# Supplementary note: mutations in a nanobody against a DUF493 family protein

## The site and the starting design

The site poses a mixed chemical problem. Greasy and aromatic side chains on the target's strands lie beside charged ones, and a nearby helix offers small alanines next to an acid. A binder must cover the greasy surface, satisfy the polar backbone groups around it, and avoid placing charge where it has no partner.

The target is a DUF493 family protein from Victivallis, and the binder is a nanobody. All structures and outcomes here are computed, and none should be read as an experimental finding.

Target sequence: MAKQIDPQKQELRFPVDWEFRVIVETAKAEAARPALAAVLEKYEQPPLLHNGLNSSSGRYQTFKAPATLISREMMEALAADLAAVEGVKFVL

Starting nanobody sequence: QVQLVESGGGLVQTGDSLRLSCAASGRTSSNYAMGWFRQAPGKERELVAAIRWSDGDTYYADFAKGRFTISRDNAKNMLYLRMSSLKPEDTAVYYCAATTLYRRKGRVGAAIYWGQGTQVTVSS

Residues are numbered sequentially along each chain, not by an antibody scheme. In the starting model, the nanobody's Y32 (CDR1), A50, R52 and Y59 (CDR2) gather around the target's F90. Framework residues F37 and L47 cover the target's R21, with I23 and L92 beside it, while I112 in CDR3 lies against W18, F20 and L92. A110, also in CDR3, meets the helix at E76, A79 and A80. Each mutant below is compared with the best design so far, which at first is this starting nanobody.

## A110Q

Under A110Q, the interface with the target is predicted to become far weaker, and the best design so far stays unchanged. Position 110 is in CDR3. Its alanine shares a backbone-to-backbone hydrogen bond with the target's E76 and rests against A79 and A80. With glutamine, the model finds no dependable placement for the residue. A plausible inference is that the longer, polar side chain is too large for a spot lined by small alanines.

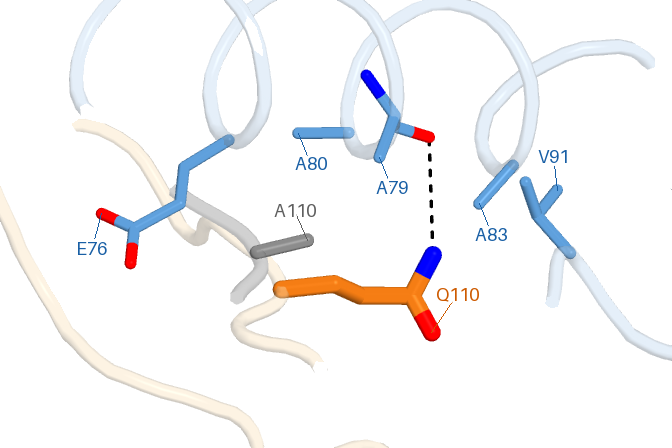
Close-up of A110Q, with the old side chain in gray, the new one in orange, and target residues E76, A79, A80, A83 and V91 in blue. Only one of the repeated predictions is pictured each time, with dashes for its possible hydrogen bonds; some don't hold up in repeat predictions, and the text doesn't count them.

## D57S

The D57S mutation is predicted to boost affinity for the target, so this mutant becomes the best design so far. D57, in CDR2, forms a salt bridge with the target's R59. S57 gives that up and makes only glancing contact with the target's Y60 and F90. Nearby, the side chain of the binder's R52 gains a hydrogen bond to the backbone of K89. That new bond may compensate for the lost salt bridge, though the contacts do not prove it.

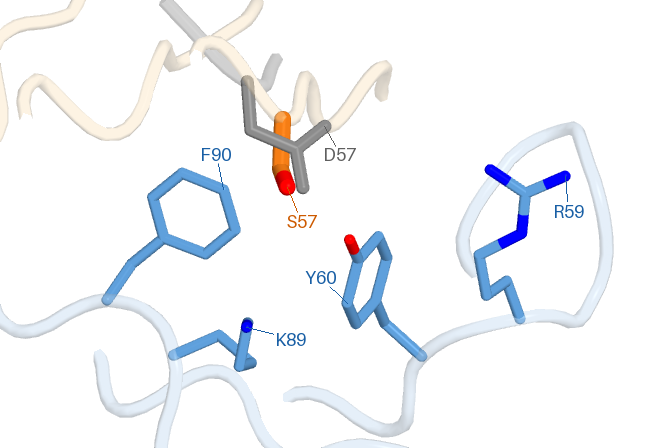
Close-up of D57S, with target residues R59, Y60, K89 and F90.

## A33N

Checked in silico, A33N looks like a severe binder downgrade, and the D57S design is kept. A33 sits in CDR1 and only grazes the target's F90 and L92. Asparagine is larger and polar, able to form hydrogen bonds that alanine's side chain cannot. Here, however, the model does not settle on a reliable position for it, so the contacts offer no explanation for the result.

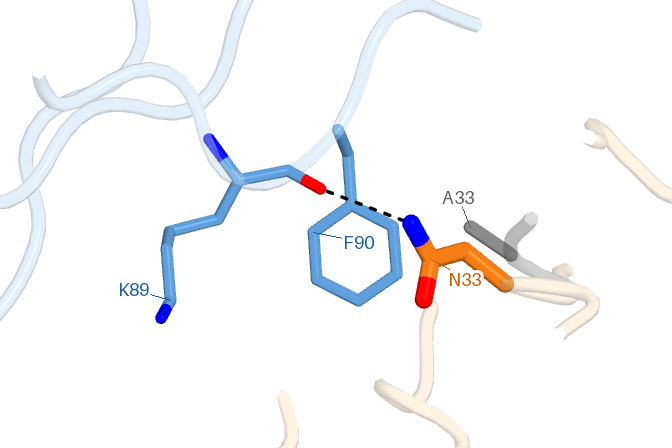
Close-up of A33N, with target residues K89 and F90.

## R104K

For the R104K mutant, the predicted affinity shows a gain, and the mutation is carried forward. Position 104 is in CDR3, and both arginine and lysine are positively charged. Neither holds a lasting contact with the target in these models. The one recorded change is a loss: the binder's W114 no longer packs against the target's L12. The contacts therefore leave the improvement unexplained.

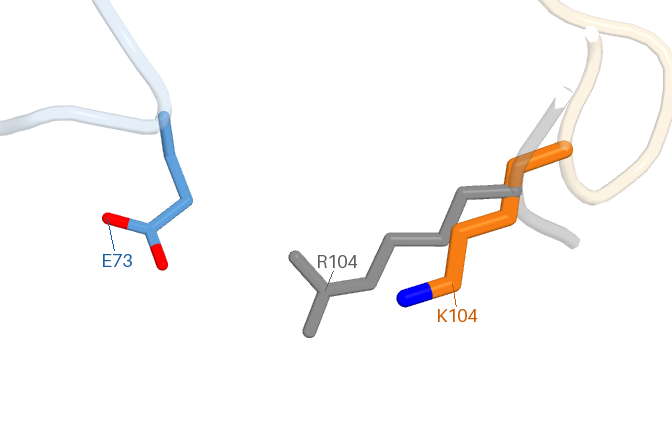
Close-up of R104K, with target residue E73.

## A33N in the D57S and R104K background

Under A33N, now added to the design carrying D57S and R104K, the interface is again predicted to become far weaker. The best design so far does not change. As before, alanine makes only light contact with F90 and L92, and asparagine has no trustworthy placement in the model. The lysine at position 104 does not alter the verdict, and the contacts still do not reveal a cause.

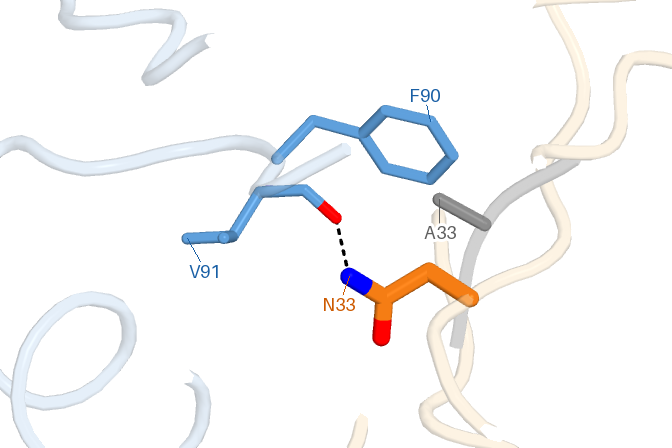
Close-up of A33N in the later background, with target residues F90 and V91.

## G109T

The G109T mutation is predicted to compromise affinity for the target, and the mutant is set aside. G109, in CDR3, lightly touches the target's E76 and A80. T109 packs against E76, and the binder's K104 gains a salt bridge with the same acid. Against this, the binder's Y102 loses its packing on E76, and both R45 and Y95 lose theirs on M1. Threonine's added bulk may disturb the neighboring contacts, at a cost the new ones do not cover.

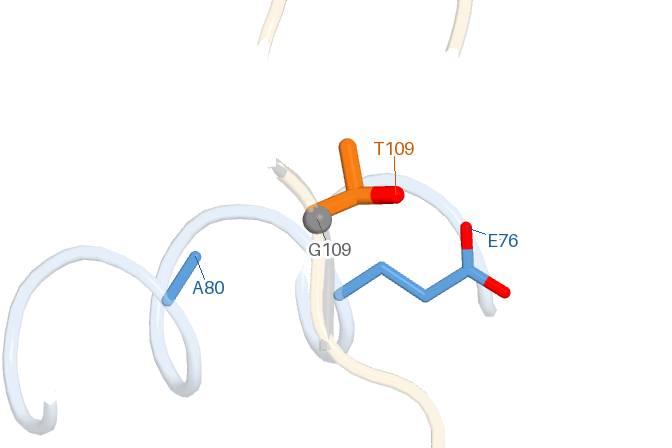
Close-up of G109T, with target residues E76 and A80.

## Y32L

Checked in silico, Y32L looks like a large binder downgrade, and the best design so far is retained. Y32, in CDR1, packs on the target's F90 and V91, and its side chain hydrogen-bonds to the backbone of K89 and F90. L32 keeps no lasting contact. Elsewhere, R45 and Y95 lose their packing on M1, and the binder's own Y60 loses a backbone-to-backbone hydrogen bond with S56. Leucine is greasy but lacks tyrosine's aromatic ring and hydroxyl, which probably explains much of the loss.

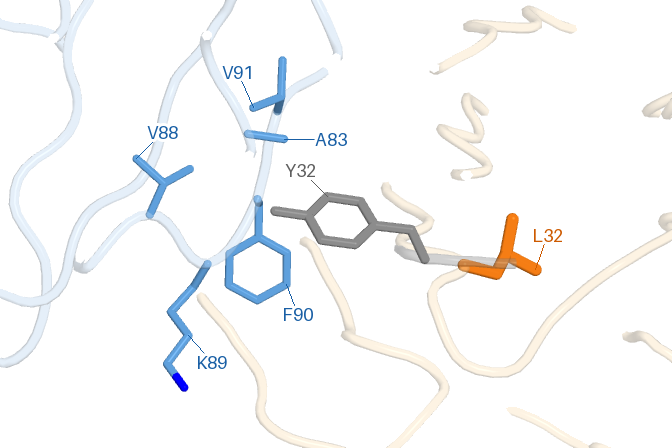
Close-up of Y32L, with target residues A83, V88, K89, F90 and V91.

## N31I with A33N

For the N31I and A33N double mutant, the predicted affinity shows a gain, and both mutations are carried forward. The two positions are close together in CDR1. Neither N31 nor I31 holds a lasting contact with the target. N33, by contrast, now packs on F90 and L92, and its side chain hydrogen-bonds to the backbone of V91.

There are costs as well. Y32 loses its hydrogen bonds to the backbone of K89 and F90 but gains packing on K89, and the binder's Y60 loses its bond with S56. L47 gains packing on L92, while K104 comes near the like-charged R72. In this same background A33N alone is predicted to do badly, so the gain belongs to the pair. How I31 helps is not visible in the contacts, and N31I has not been tried alone.

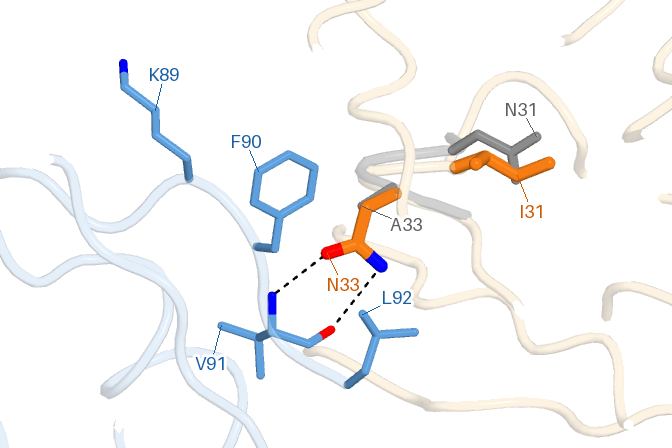
Close-up of N31I with A33N, with target residues K89, F90, V91 and L92.

## Y32A

Under Y32A, the interface with the target is predicted to become weaker, and the N31I and A33N design remains the best so far. Y32 now packs on K89 and F90, whereas A32 has no lasting contact. R52 also loses its hydrogen bond to the backbone of K89. The binder's Y60 regains its bond with S56, and Y102 packs on E76, but these gains do not restore the predicted affinity. The likely reason is that alanine is too small to replace the ring over F90.

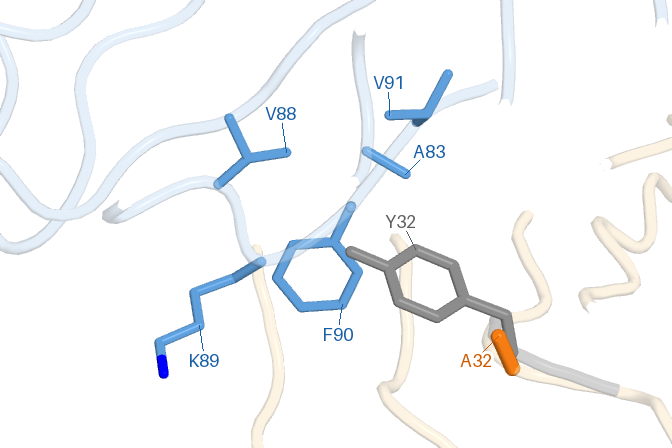
Close-up of Y32A, with target residues A83, V88, K89, F90 and V91.

## N33S

The N33S mutation is predicted to compromise affinity severely, and N33 is kept. N33 packs on F90 and L92 and hydrogen-bonds to the backbone of V91. S33 only brushes F90, V91 and L92, and the hydrogen bond is gone. Two bonds appear elsewhere, from the side chain of Y32 to the backbone of K89 and between the backbones of the binder's Y60 and S56. Serine is also polar but shorter, so it probably cannot make the same contacts.

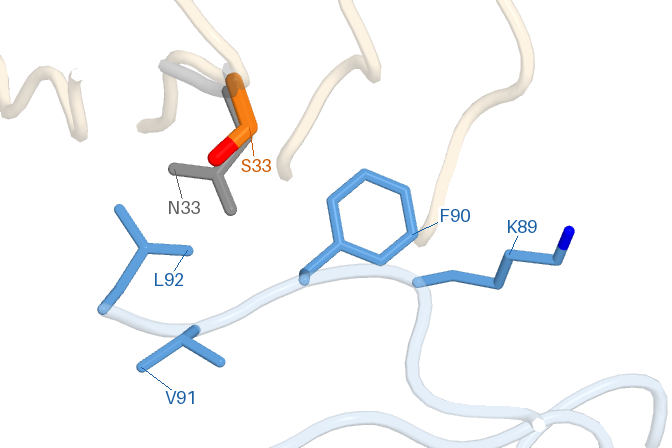
Close-up of N33S, with target residues K89, F90, V91 and L92.

## Y32D

Checked in silico, Y32D looks like a large binder downgrade, and the mutant is not carried forward. Aspartate carries a charge opposite to that of the target's K89, yet D32 barely reaches that residue and loses the packing on F90. N33 loses its hydrogen bond to V91, and R52 loses its own to K89. The binder's Y60 regains its bond with S56, and K104 is no longer close to R72. A small, charged side chain is probably a poor substitute for an aromatic one beside F90.

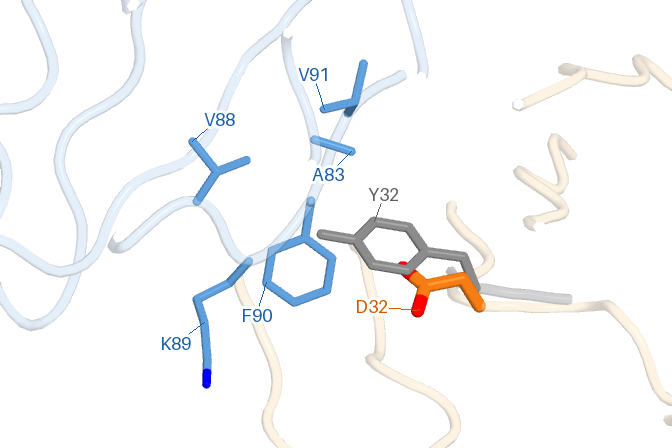
Close-up of Y32D, with target residues A83, V88, K89, F90 and V91.

## R52A

For the R52A mutant, the predicted affinity shows a loss, and R52 stays. This CDR2 arginine packs on K89 and F90 and hydrogen-bonds to the backbone of K89, even though its charge lies uncomfortably near that lysine's. A52 keeps only the packing on F90. The binder's D55 gains a salt bridge with K89, and Y32 packs on A83, but neither offsets the loss. The missing hydrogen bond is a reasonable explanation, since alanine's side chain cannot form one.

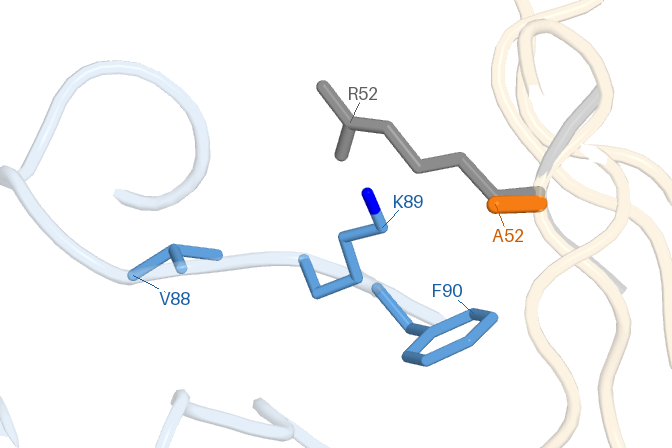
Close-up of R52A, with target residues V88, K89 and F90.

## I51F with Y59E

Under I51F and Y59E together, the interface is predicted to become far weaker, and neither mutation is kept. Both positions are in CDR2. I51 only skims F90, while Y59 packs on I23, S55, the target's Y60 and F90, and hydrogen-bonds to T62. The model gives neither new residue a dependable position. Glutamate's charge would probably sit badly among these largely greasy neighbors, but the two mutations cannot be separated.

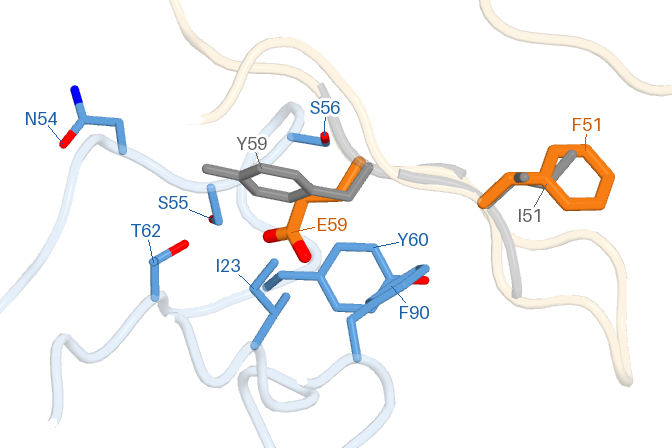
Close-up of I51F with Y59E, laid onto the earlier design's pose, with target residues I23, N54, S55, S56, Y60, T62 and F90.

## I112L

The I112L mutation is predicted to spare affinity for the target, leaving it about the same, so the best design so far keeps I112. The CDR3 isoleucine packs on F20 and L92. L112 does the same and adds W18. The two side chains are similar in size and equally greasy, which probably explains why the exchange matters so little.

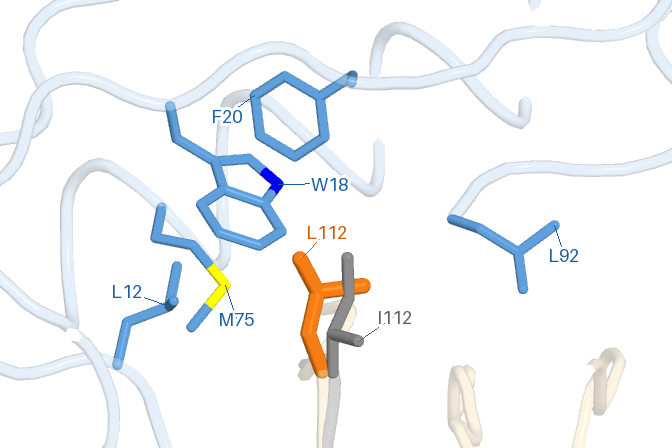
Close-up of I112L, with target residues L12, W18, F20, M75 and L92.

## A110G

Checked in silico, A110G looks like a large binder downgrade, and A110 remains. G110 keeps the backbone-to-backbone hydrogen bond with E76 but loses the packing on A79 and A80. Y32 gains a hydrogen bond to the backbone of K89, and both Y32 and L101 pack on A83. Meanwhile L4 loses its bond to Q10, R45 its bond to the backbone of E19, and Y59 its packing on S55. It appears that alanine's small methyl group matters here, as the backbone bond alone does not preserve the predicted affinity.

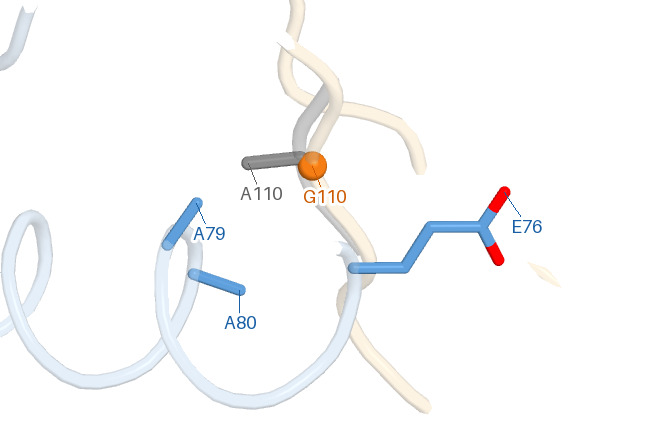
Close-up of A110G, with target residues E76, A79 and A80.

## R52Q

For the R52Q mutant, the predicted affinity is at parity, and the best design so far keeps R52. Q52 retains the hydrogen bond to the backbone of K89 and the packing on F90, but not the packing on K89. It also removes the like charge near that lysine, and D55 gains a salt bridge with K89. Compared with R52A, this suggests that the hydrogen bond matters more than the positive charge.

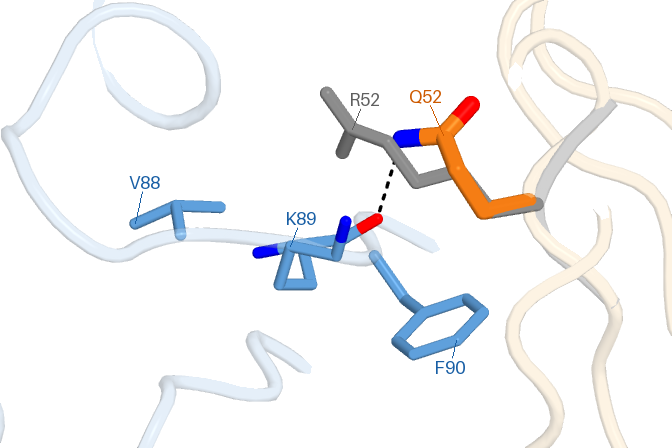
Close-up of R52Q, with target residues V88, K89 and F90.

## The overall best design

The overall best design carries N31I, A33N, D57S and R104K, and is predicted to bind far better than the starting nanobody. In its model, K104 forms a salt bridge with E76, although it also lies near the like-charged R72.

Final nanobody sequence: QVQLVESGGGLVQTGDSLRLSCAASGRTSSIYNMGWFRQAPGKERELVAAIRWSDGSTYYADFAKGRFTISRDNAKNMLYLRMSSLKPEDTAVYYCAATTLYRKKGRVGAAIYWGQGTQVTVSS

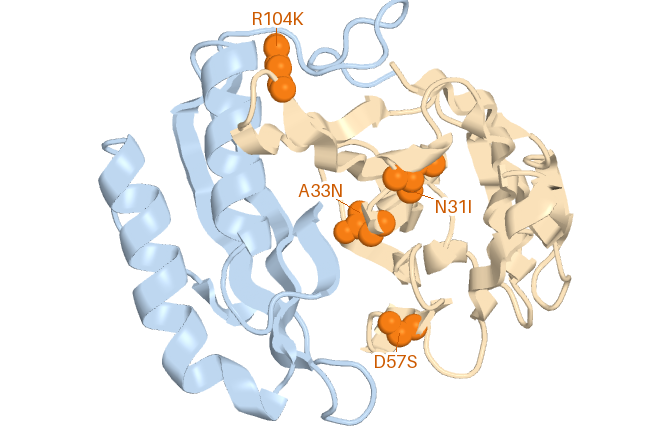
The whole final complex, with the target in pale blue, the binder in pale orange, and the side chains that differ from the start shown as orange spheres.

## What this target wants from a binder

The predictions favor a binder built around the target's F90. Position 32 should be aromatic: leucine, alanine and aspartate are all predicted to weaken binding. Position 33 favors asparagine, which packs on F90 and L92 and bonds to the backbone of V91, but only with isoleucine at position 31. Serine at 33 is a poor replacement even then.

Position 52 needs a side chain that can hydrogen-bond to the backbone of K89. Arginine and glutamine are predicted to serve about equally well, and alanine less well. At position 59, tyrosine makes extensive contacts in the model. Replacing it with glutamate is a doubtful choice, though that was tested only together with I51F.

Against the helix, position 110 calls for alanine, since both the larger glutamine and the smaller glycine are predicted to cost a great deal. Glycine is preferred to threonine at neighboring position 109. Position 112 needs a greasy side chain for F20 and L92, and isoleucine and leucine are nearly interchangeable.

At position 57, serine is favored over aspartate despite the lost salt bridge with R59, so a visible charge pair is not a reliable guide by itself. Lysine is favored over arginine at position 104, for reasons the contacts do not settle. F37 and L47 also cover greasy parts of the site in the model, but no mutation tests them. Overall, the predictions advise against removing the aromatic ring beside F90, giving up hydrogen bonds to the backbone of K89 and V91, or changing the size of the side chain that faces A79 and A80.